# Substitutions at a nanobody interface with a ketosteroid isomerase homolog

An arginine projects from a helix of the target, a ketosteroid isomerase homolog from Jiangella, offering a nanobody both a positive charge and a long aliphatic stem.

Target sequence: MDTTEITALLDARSAAIHAKDLDRLMSFYADDIVYFDVVPPLFYAGADAMRDRFADWFARWSGPIGQQTEDVHVEDGGDVAVVRMLIRTSGTLATGREVGYWVRATDGLRRGAGGWTIAHEHVSLPVEFPQGTAAMHLVPGG

Starting nanobody: QVQLVESGGGLVQAGGSLRLSCAASGSDISNIPMGWYRQAPGKQRELVAAIYLYGYTDYADSVKGRFTLSRDNAKNTVYLQMNSLKPEDTAVYYCNVVRSDSYWGQGTQVTVSS

In silico complex, binder last:
């Protein structure tokens, strides 16, 4: 099975985030998406909730949102697929702060009549104990 | 249509504290990204503190650790607690919806003397 369609979807998603194109971004997700973010609440259920989260997230940036993917791996099961990757999110916040940090992402995809859609997404950061803080400084290769 | 009214400014010595209030009417701001901006004479208006959904806050580097933004949804009000004030904090302070150009009020003057 050729994974080119899935990697093209991931590239198009990154472009939609970079452009803050909310309608285009939401087109990659299933209506019944379950989404685990790095921020509360514990989960988001359904496309409407995820759309509200992405709109709020887009408002935090004064310009484009950089998305650089690394270590992309696709497990293609025919009608379902699992993708894991590292994503660097970067840019200028509305406060003028320049930021860049790496997160871990896993997508569960489902093939339908119109192609692949993301039915589950999990984005995470490691937690440093005993402080309980997110490890925002980690990079691939380390 | 939201109307925003700033208050709580004044004259304070360096090292002092002030608490600014931004009372909103006409719309519920509890789930809207809200920010505090400031403008010193001859300078561009800058966002110094913002609050987003689920209580996420962010601050400009120049005020981080000294300013704290909070929200009281029952009063439809956001606050800016300003501690360890410096003369360079002197400005007119405004609140607004983050990245909106629509709801500017009169602002409140903060003057920090050395």
């Amino acid at each position: 099975m050729d994974t080119t369609e899935i990697t093209a979807l991931l590239d198009a998603r990154s472009a939609a985030i970079h452009a803050k194109d909310l309608d285009r971004l939401m087109s990659f997700y299933a209506d019944d998406i379950v989404y685990f973010d790095v921020v509360p609440p514990l989960f988001y259920a359904g496309a409407d909730a995820m759309r509200d989260r992405f709109a709020d997230w887009f408002a935090r940036w004064s310009g484009p949102i950089g998305q650089q993917t690394e270590d992309v791996h696709v497990e293609d099961g025919g009608d379902v697929a699992v993708v894991r990757m590292l994503i660097r999110t970067s840019g200028t916040l509305a406060t003028g702060r320049e930021v860049g940090y790496w997160v871990r992402a896993t997508d569960g995809l489902r093939r339908g009549a119109g192609g692949w859609t993301i039915a589950h997404e999990h984005v995470s950061l490691p937690v440093e104990f005993p402080q309980g803080t997110a490890a925002m400084h980690l990079v691939p290769g380390g | 249509q939201v109307q925003l009214v700033e208050s709580g400014g004044g004259l304070v010595q360096a090292g002092g504290s002030l608490r600014l209030s931004c009372a909103a009417s006409g719309s519920d701001i509890s789930n809207i990204p809200m920010g505090w901006y400031r403008q010193a004479p001859g300078k561009q208006r800058e966002l110094v503190a913002a609050i987003y959904l689920y209580g996420y806050t962010d601050y400009a580097d120049s005020v981080k650790g000294r300013f704290t933004l909070s929200r009281d949804n029952a009063k439809n009000t956001v606050y800016l607690q300003m501690n360890s004030l410096k003369p360079e904090d002197t400005a007119v302070y405004y609140c607004n919806v983050v990245r909106s150009d629509s709801y500017w009020g009169q602002g409140t003057q903060v003057t920090v003397s050395s």

The arginine is target R60. The binder's CDR2 loop lies against its helix and reaches the target's P40, P41 and Y44 on one side, and its T95 and R97 on the other. All structures and outcomes here are computed predictions, not laboratory measurements. Numbering is sequential along each chain, and each mutant is compared with the parent, the best design so far.

## 1. Y52D/Y54I/R99Q

Y52D/Y54I/R99Q is computed to be strongly unfavorable. In the parent, binder Y52 lies against target D56, A59 and R60, binder Y54 covers target P40, P41 and Y44, and binder R99 touches target S62. The mutant cannot be placed reliably, perhaps because two aromatic surfaces disappear together.

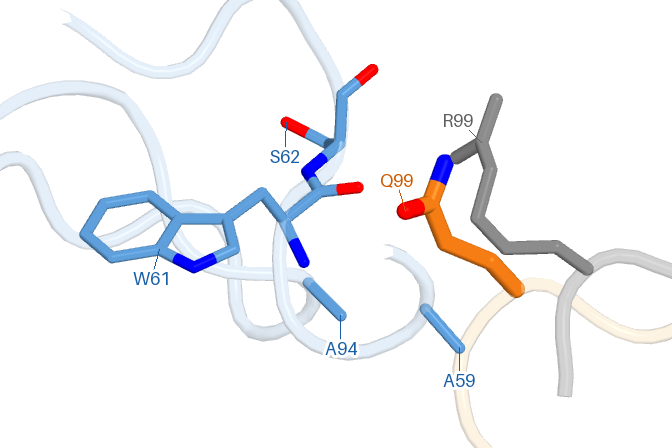
R99Q near target A59, W61 and S62, with the old side chain gray, the new one orange and target residues blue. These views use one predicted model apiece and draw its polar contacts as dashes; the text counts only contacts that most of the models share.

## 2. N31T/L53A/R99Q

N31T/L53A/R99Q is predicted to bind more tightly and becomes the parent. In CDR3, Q99 trades the target S62 contact for hydrogen bonds to the backbone of target A59 and W61 and packing against target A94. Binder A53 keeps its backbone hydrogen bond to target D56 without leucine's packing, while CDR1 position 31 still makes no consistent contact.

Binder Y54 gains target R53 and D56, although binder D58 loses target T95 and R97. The glutamine amide plausibly helps, but its contribution is not isolated.

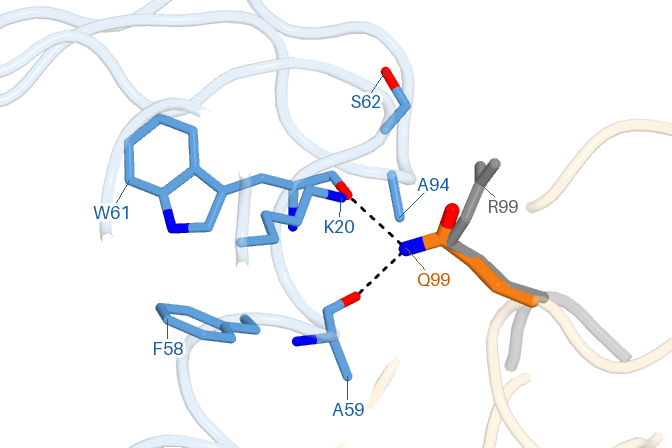
R99Q beside target A59, W61, S62 and A94.

## 3. Y56V

The single substitution Y56V is computed to be favorable and is kept. This CDR2 tyrosine touches target V39 and R60 and hydrogen-bonds to the latter, whereas valine retains only the packing against the arginine. Lost contacts do not explain the gain, though a compact side chain may fit more easily.

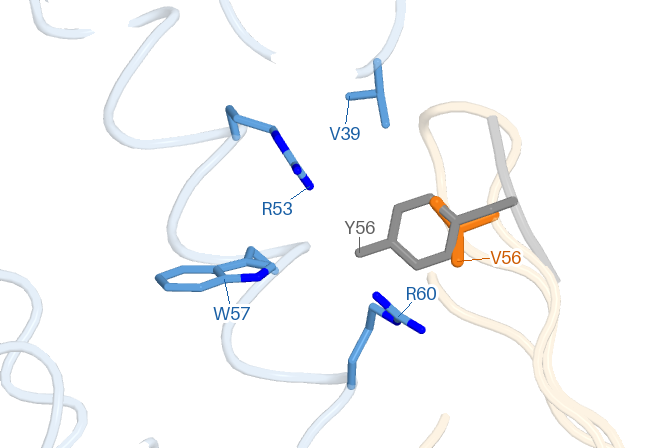
Y56V beside target V39 and R60.

## 4. D58N/Y59S

Much weaker binding is predicted for D58N/Y59S, which finds no dependable orientation. The parent's D58 forms a salt bridge with target R60 and touches target L93, while its Y59 only grazes target T95 and R97. Asparagine has aspartate's shape without its charge, making the lost bridge a likely cause.

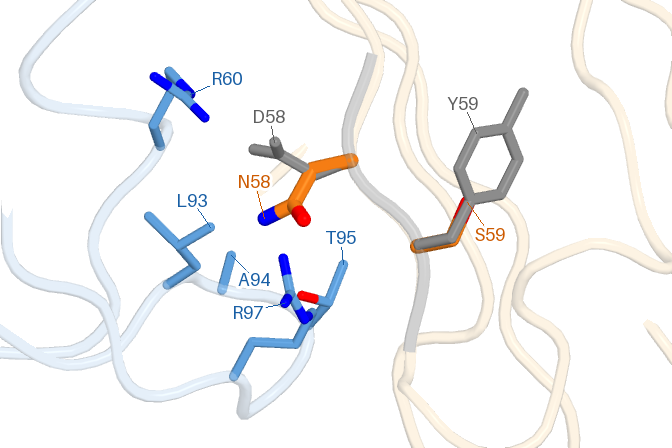
D58N/Y59S laid onto the parent's pose, near target R60, L93, T95 and R97.

## 5. Y52D/Y59W

Y52D/Y59W is predicted to bind far more weakly, and no convincing complex emerges. Binder D52 would replace a ring lying on the helix with a carboxylate near target D56, inviting repulsion. The bulky tryptophan may also contribute.

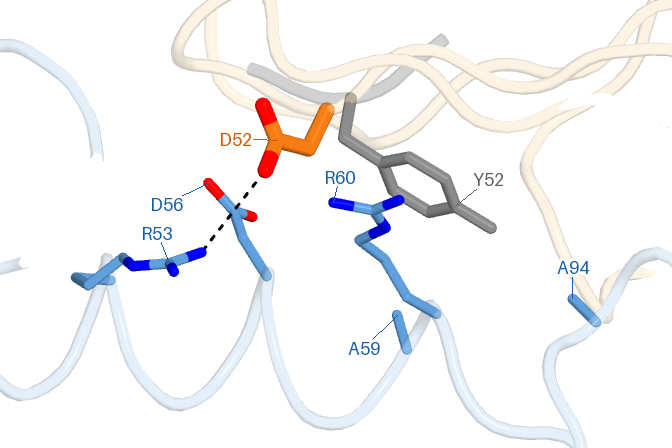
Y52D near target D56, A59 and R60.

## 6. P33F/Y54F/D58H

The combination P33F/Y54F/D58H is computed to be highly unfavorable. The nanobody shifts to another surface, where its F33 meets target H18 and Q68, its F54 meets target T7, D11 and V72, and its H58 meets target A15. These contacts apparently substitute poorly for the original packing and the salt bridge to target R60.

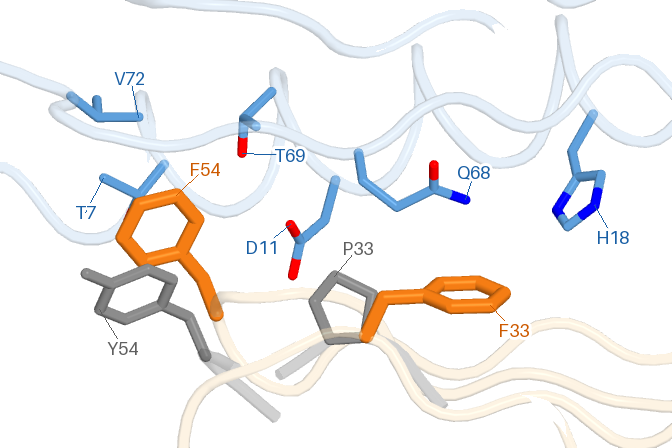
Y54F and P33F near target T7, D11, H18 and Q68, with the parent laid onto the new pose.

## 7. P33S/Y54F/Y59S

For P33S/Y54F/Y59S, predicted binding is much weaker. Binder S33 exchanges proline's contact with target A59 for a hydrogen bond to target D56, which binder Y52 no longer touches. Binder F54 gains target D52 but loses target V39 and P41, and binder S59 stays peripheral. New polar contacts, including a salt bridge from binder D58 to target R97, seem not to repay the lost packing.

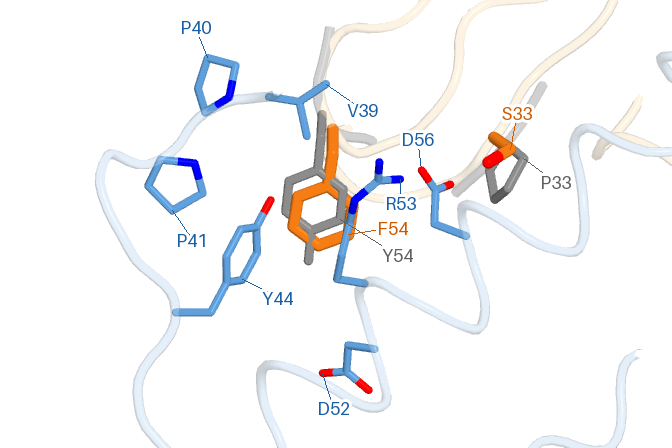
Y54F and P33S near target V39, P41, Y44 and D56.

## 8. Y52F/V56T/D58N

Y52F/V56T/D58N is computed to be strongly unfavorable, leaving the binding geometry uncertain. Each substitution is conservative, but all three positions contact target R60 in the parent. Removing the charge that pairs with this arginine is again a plausible cause.

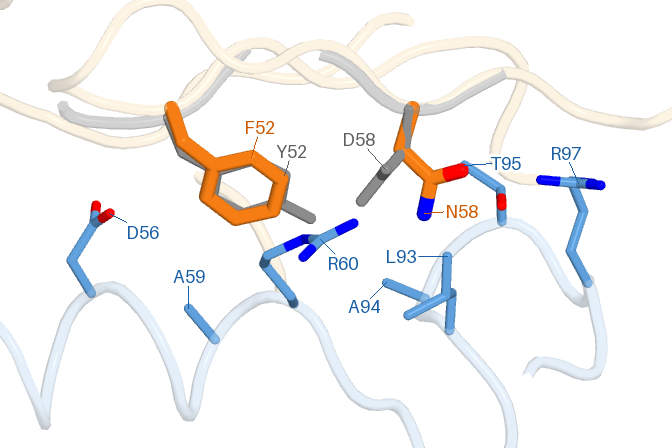
Y52F and D58N laid onto the parent's pose, near target D56, R60 and L93.

## 9. Y54M/Q99N

Y54M/Q99N is predicted to bind much more weakly. Where binder Y54 spans target V39, P41, Y44, R53 and D56, methionine reaches only the valine. Binder N99, a methylene shorter than glutamine, keeps the bond to target A59 but loses target W61 and A94. Both breadth and reach appear to matter.

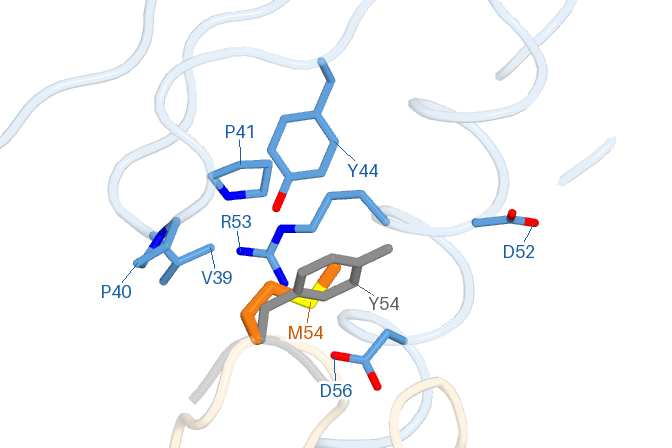
Y54M near target V39, P41, Y44 and R53.

## 10. Y52F/A53R

Tighter binding is predicted for Y52F/A53R, the new parent. Binder F52 preserves the packing against target D56, A59 and R60, so the hydroxyl seems dispensable. Binder R53 keeps the backbone bond to target D56, packs against it and adds a salt bridge to target D52, which binder Y54 now also touches. A positive side chain plausibly suits this acidic stretch of helix.

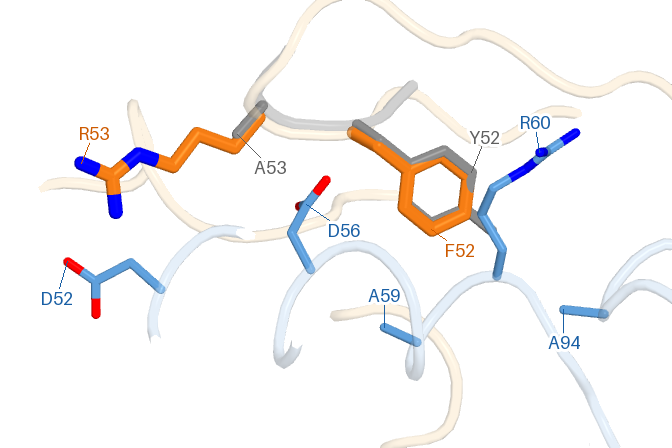
Y52F/A53R beside target D52, D56, A59 and R60.

## 11. P33A/M34V/Y59D

P33A/M34V/Y59D is computed to be favorable, and all three substitutions are carried forward. Where tyrosine makes only glancing contact, binder D59 forms backbone hydrogen bonds with target T95 and R97 and a salt bridge with the latter. Binder D58 and K64 gain packing against target R60 and R97, respectively.

In CDR1, A33 gives up target A59 and merely brushes target D56, while position 34 still has no stable target contact. The aspartate is therefore the likeliest contributor, though it is not tested alone.

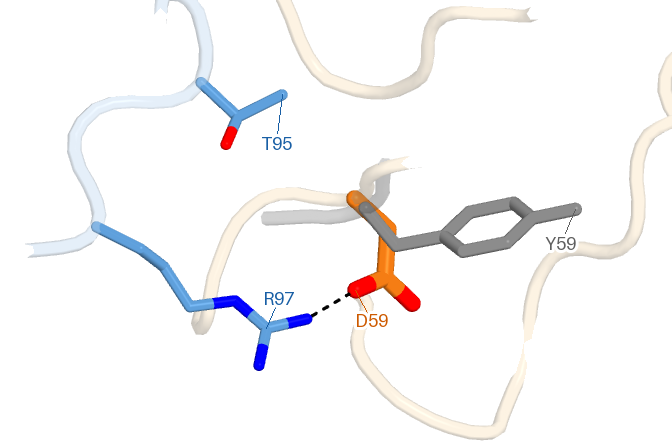
Y59D beside target T95 and R97.

## 12. F52Y/R53L/Y54D

F52Y/R53L/Y54D is predicted to bind far more weakly and has no reliable placement. The first two substitutions restore starting residues, which casts suspicion on Y54D. It removes a broad ring and would put negative charge near target D52 and D56.

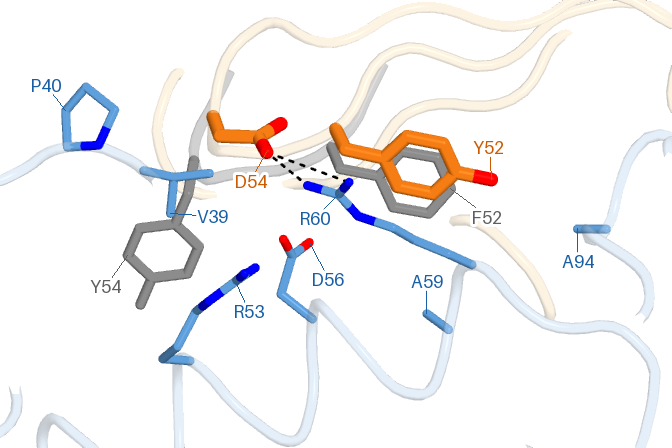
Y54D and F52Y near target R53, D56 and R60.

## 13. D58F

On its own, D58F is computed to be highly unfavorable, and no well-defined complex results. The parent's aspartate packs against target R60 and L93 and pairs with the arginine's charge. Phenylalanine cannot form that salt bridge and may also crowd the site.

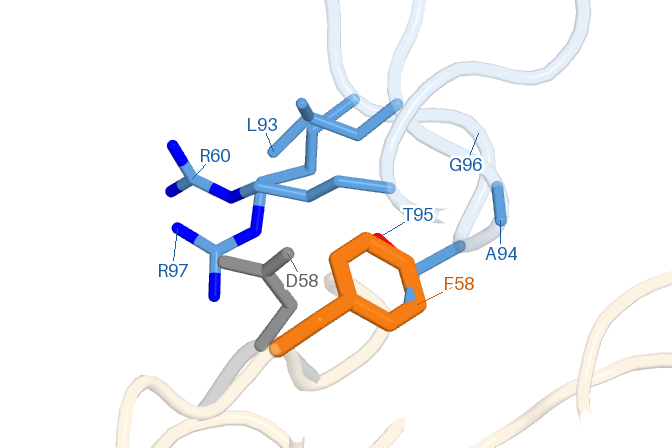
D58F laid onto the parent's pose, near target R60 and L93.

## 14. R53S/Y54F

Predicted binding weakens sharply with R53S/Y54F. Both new residues add hydrogen bonds to target D56, yet binder F54 loses target P41, binder F52 loses target D56, and binder D61 loses its packing against target R97. As in mutant 7, the ring leaves the proline, suggesting that tyrosine's hydroxyl helps position it.

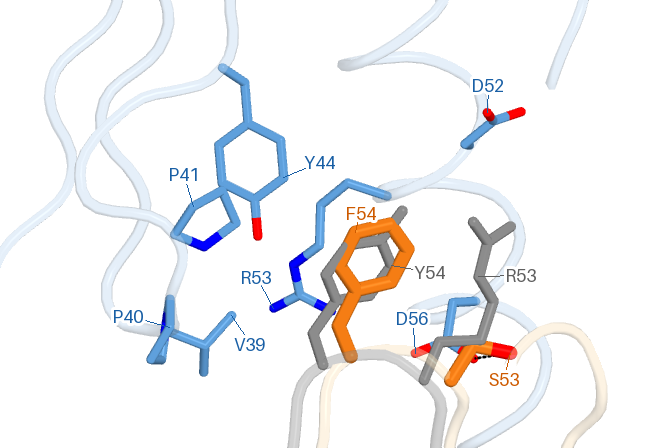
R53S/Y54F near target P41, Y44, D52 and D56.

## 15. F52W/D59W

F52W/D59W is computed to be strongly unfavorable. Binder W52 exchanges target D56 for target A94, binder W59 loses both links to target R97, and binder Q99 loses its bond to target W61. The large indoles may displace the loops, at a cost that new polar contacts from binder R53 and Y54 to the helix do not offset.

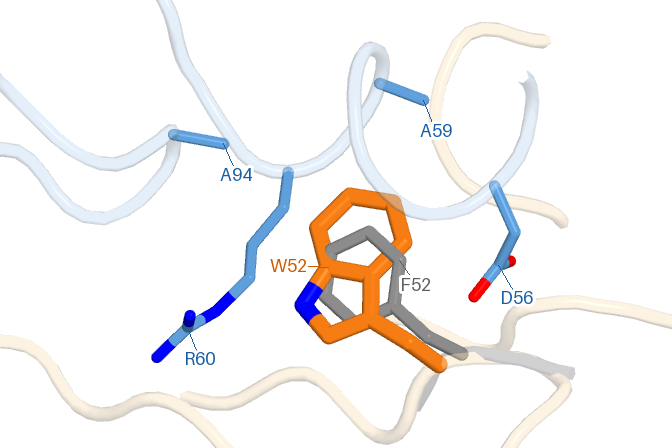
F52W beside target D56, A59, R60 and A94.

## 16. F52Q/D59N

F52Q/D59N is predicted to bind much more weakly, with its orientation unresolved. The mutant lacks both the ring that covers the target helix and the charge that pairs with target R97. Either loss could be responsible.

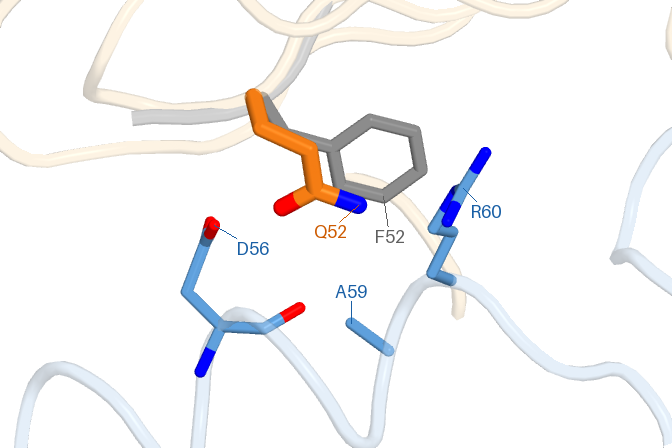
F52Q laid onto the parent's pose, near target D56, A59 and R60.

## 17. R53H/D58T/V98I

R53H/D58T/V98I is computed to be very unfavorable and yields no trustworthy complex. The parent's R53 rests against target D56, while its V98 scarcely reaches target A59 and A94. Threonine cannot keep the salt bridge to target R60, a loss shared by every replacement of binder D58.

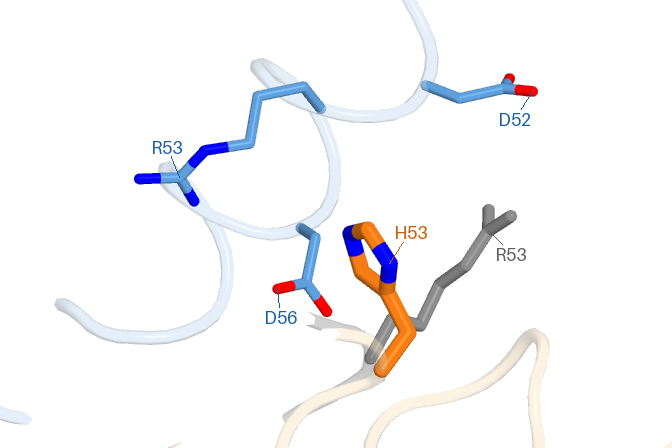
R53H laid onto the parent's pose, near target D52, R53 and D56.

## The resulting design and what the target favors

Mutant 11 is the best overall and is predicted to bind far more tightly than the starting nanobody. It carries N31T/P33A/M34V/Y52F/L53R/Y56V/Y59D/R99Q.

Final sequence: QVQLVESGGGLVQAGGSLRLSCAASGSDISTIAVGWYRQAPGKQRELVAAIFRYGVTDDADSVKGRFTLSRDNAKNTVYLQMNSLKPEDTAVYYCNVVQSDSYWGQGTQVTVSS

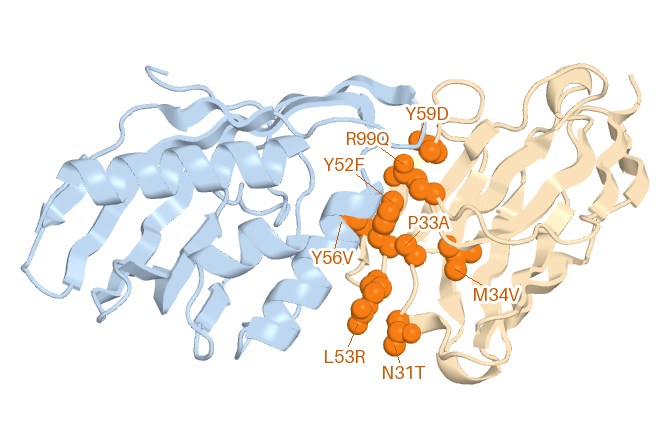
The final complex, with the target pale blue, the binder pale orange and side chains that differ from the start as orange spheres.

The predictions favor an interface carried by CDR2, with phenylalanine or tyrosine at binder position 52 against the helix, tyrosine at 54 reaching target P41 and Y44, and a compact valine at 56. Arginine suits binder position 53, although its salt bridge to target D52 is absent from the final model, where its contacts with target D56 persist. Binder aspartates at 58 and 59 complement target R60 and R97, and glutamine at 99 reaches the backbone of target A59 and W61.

The predictions disfavor replacing binder D58 or Y54, even conservatively, and placing tryptophan, aspartate or glutamine at binder position 52. Added hydrogen bonds do not appear to compensate for displaced aromatic packing. Only Y56V and D58F are tested singly, so the other preferences remain inferences from combined substitutions.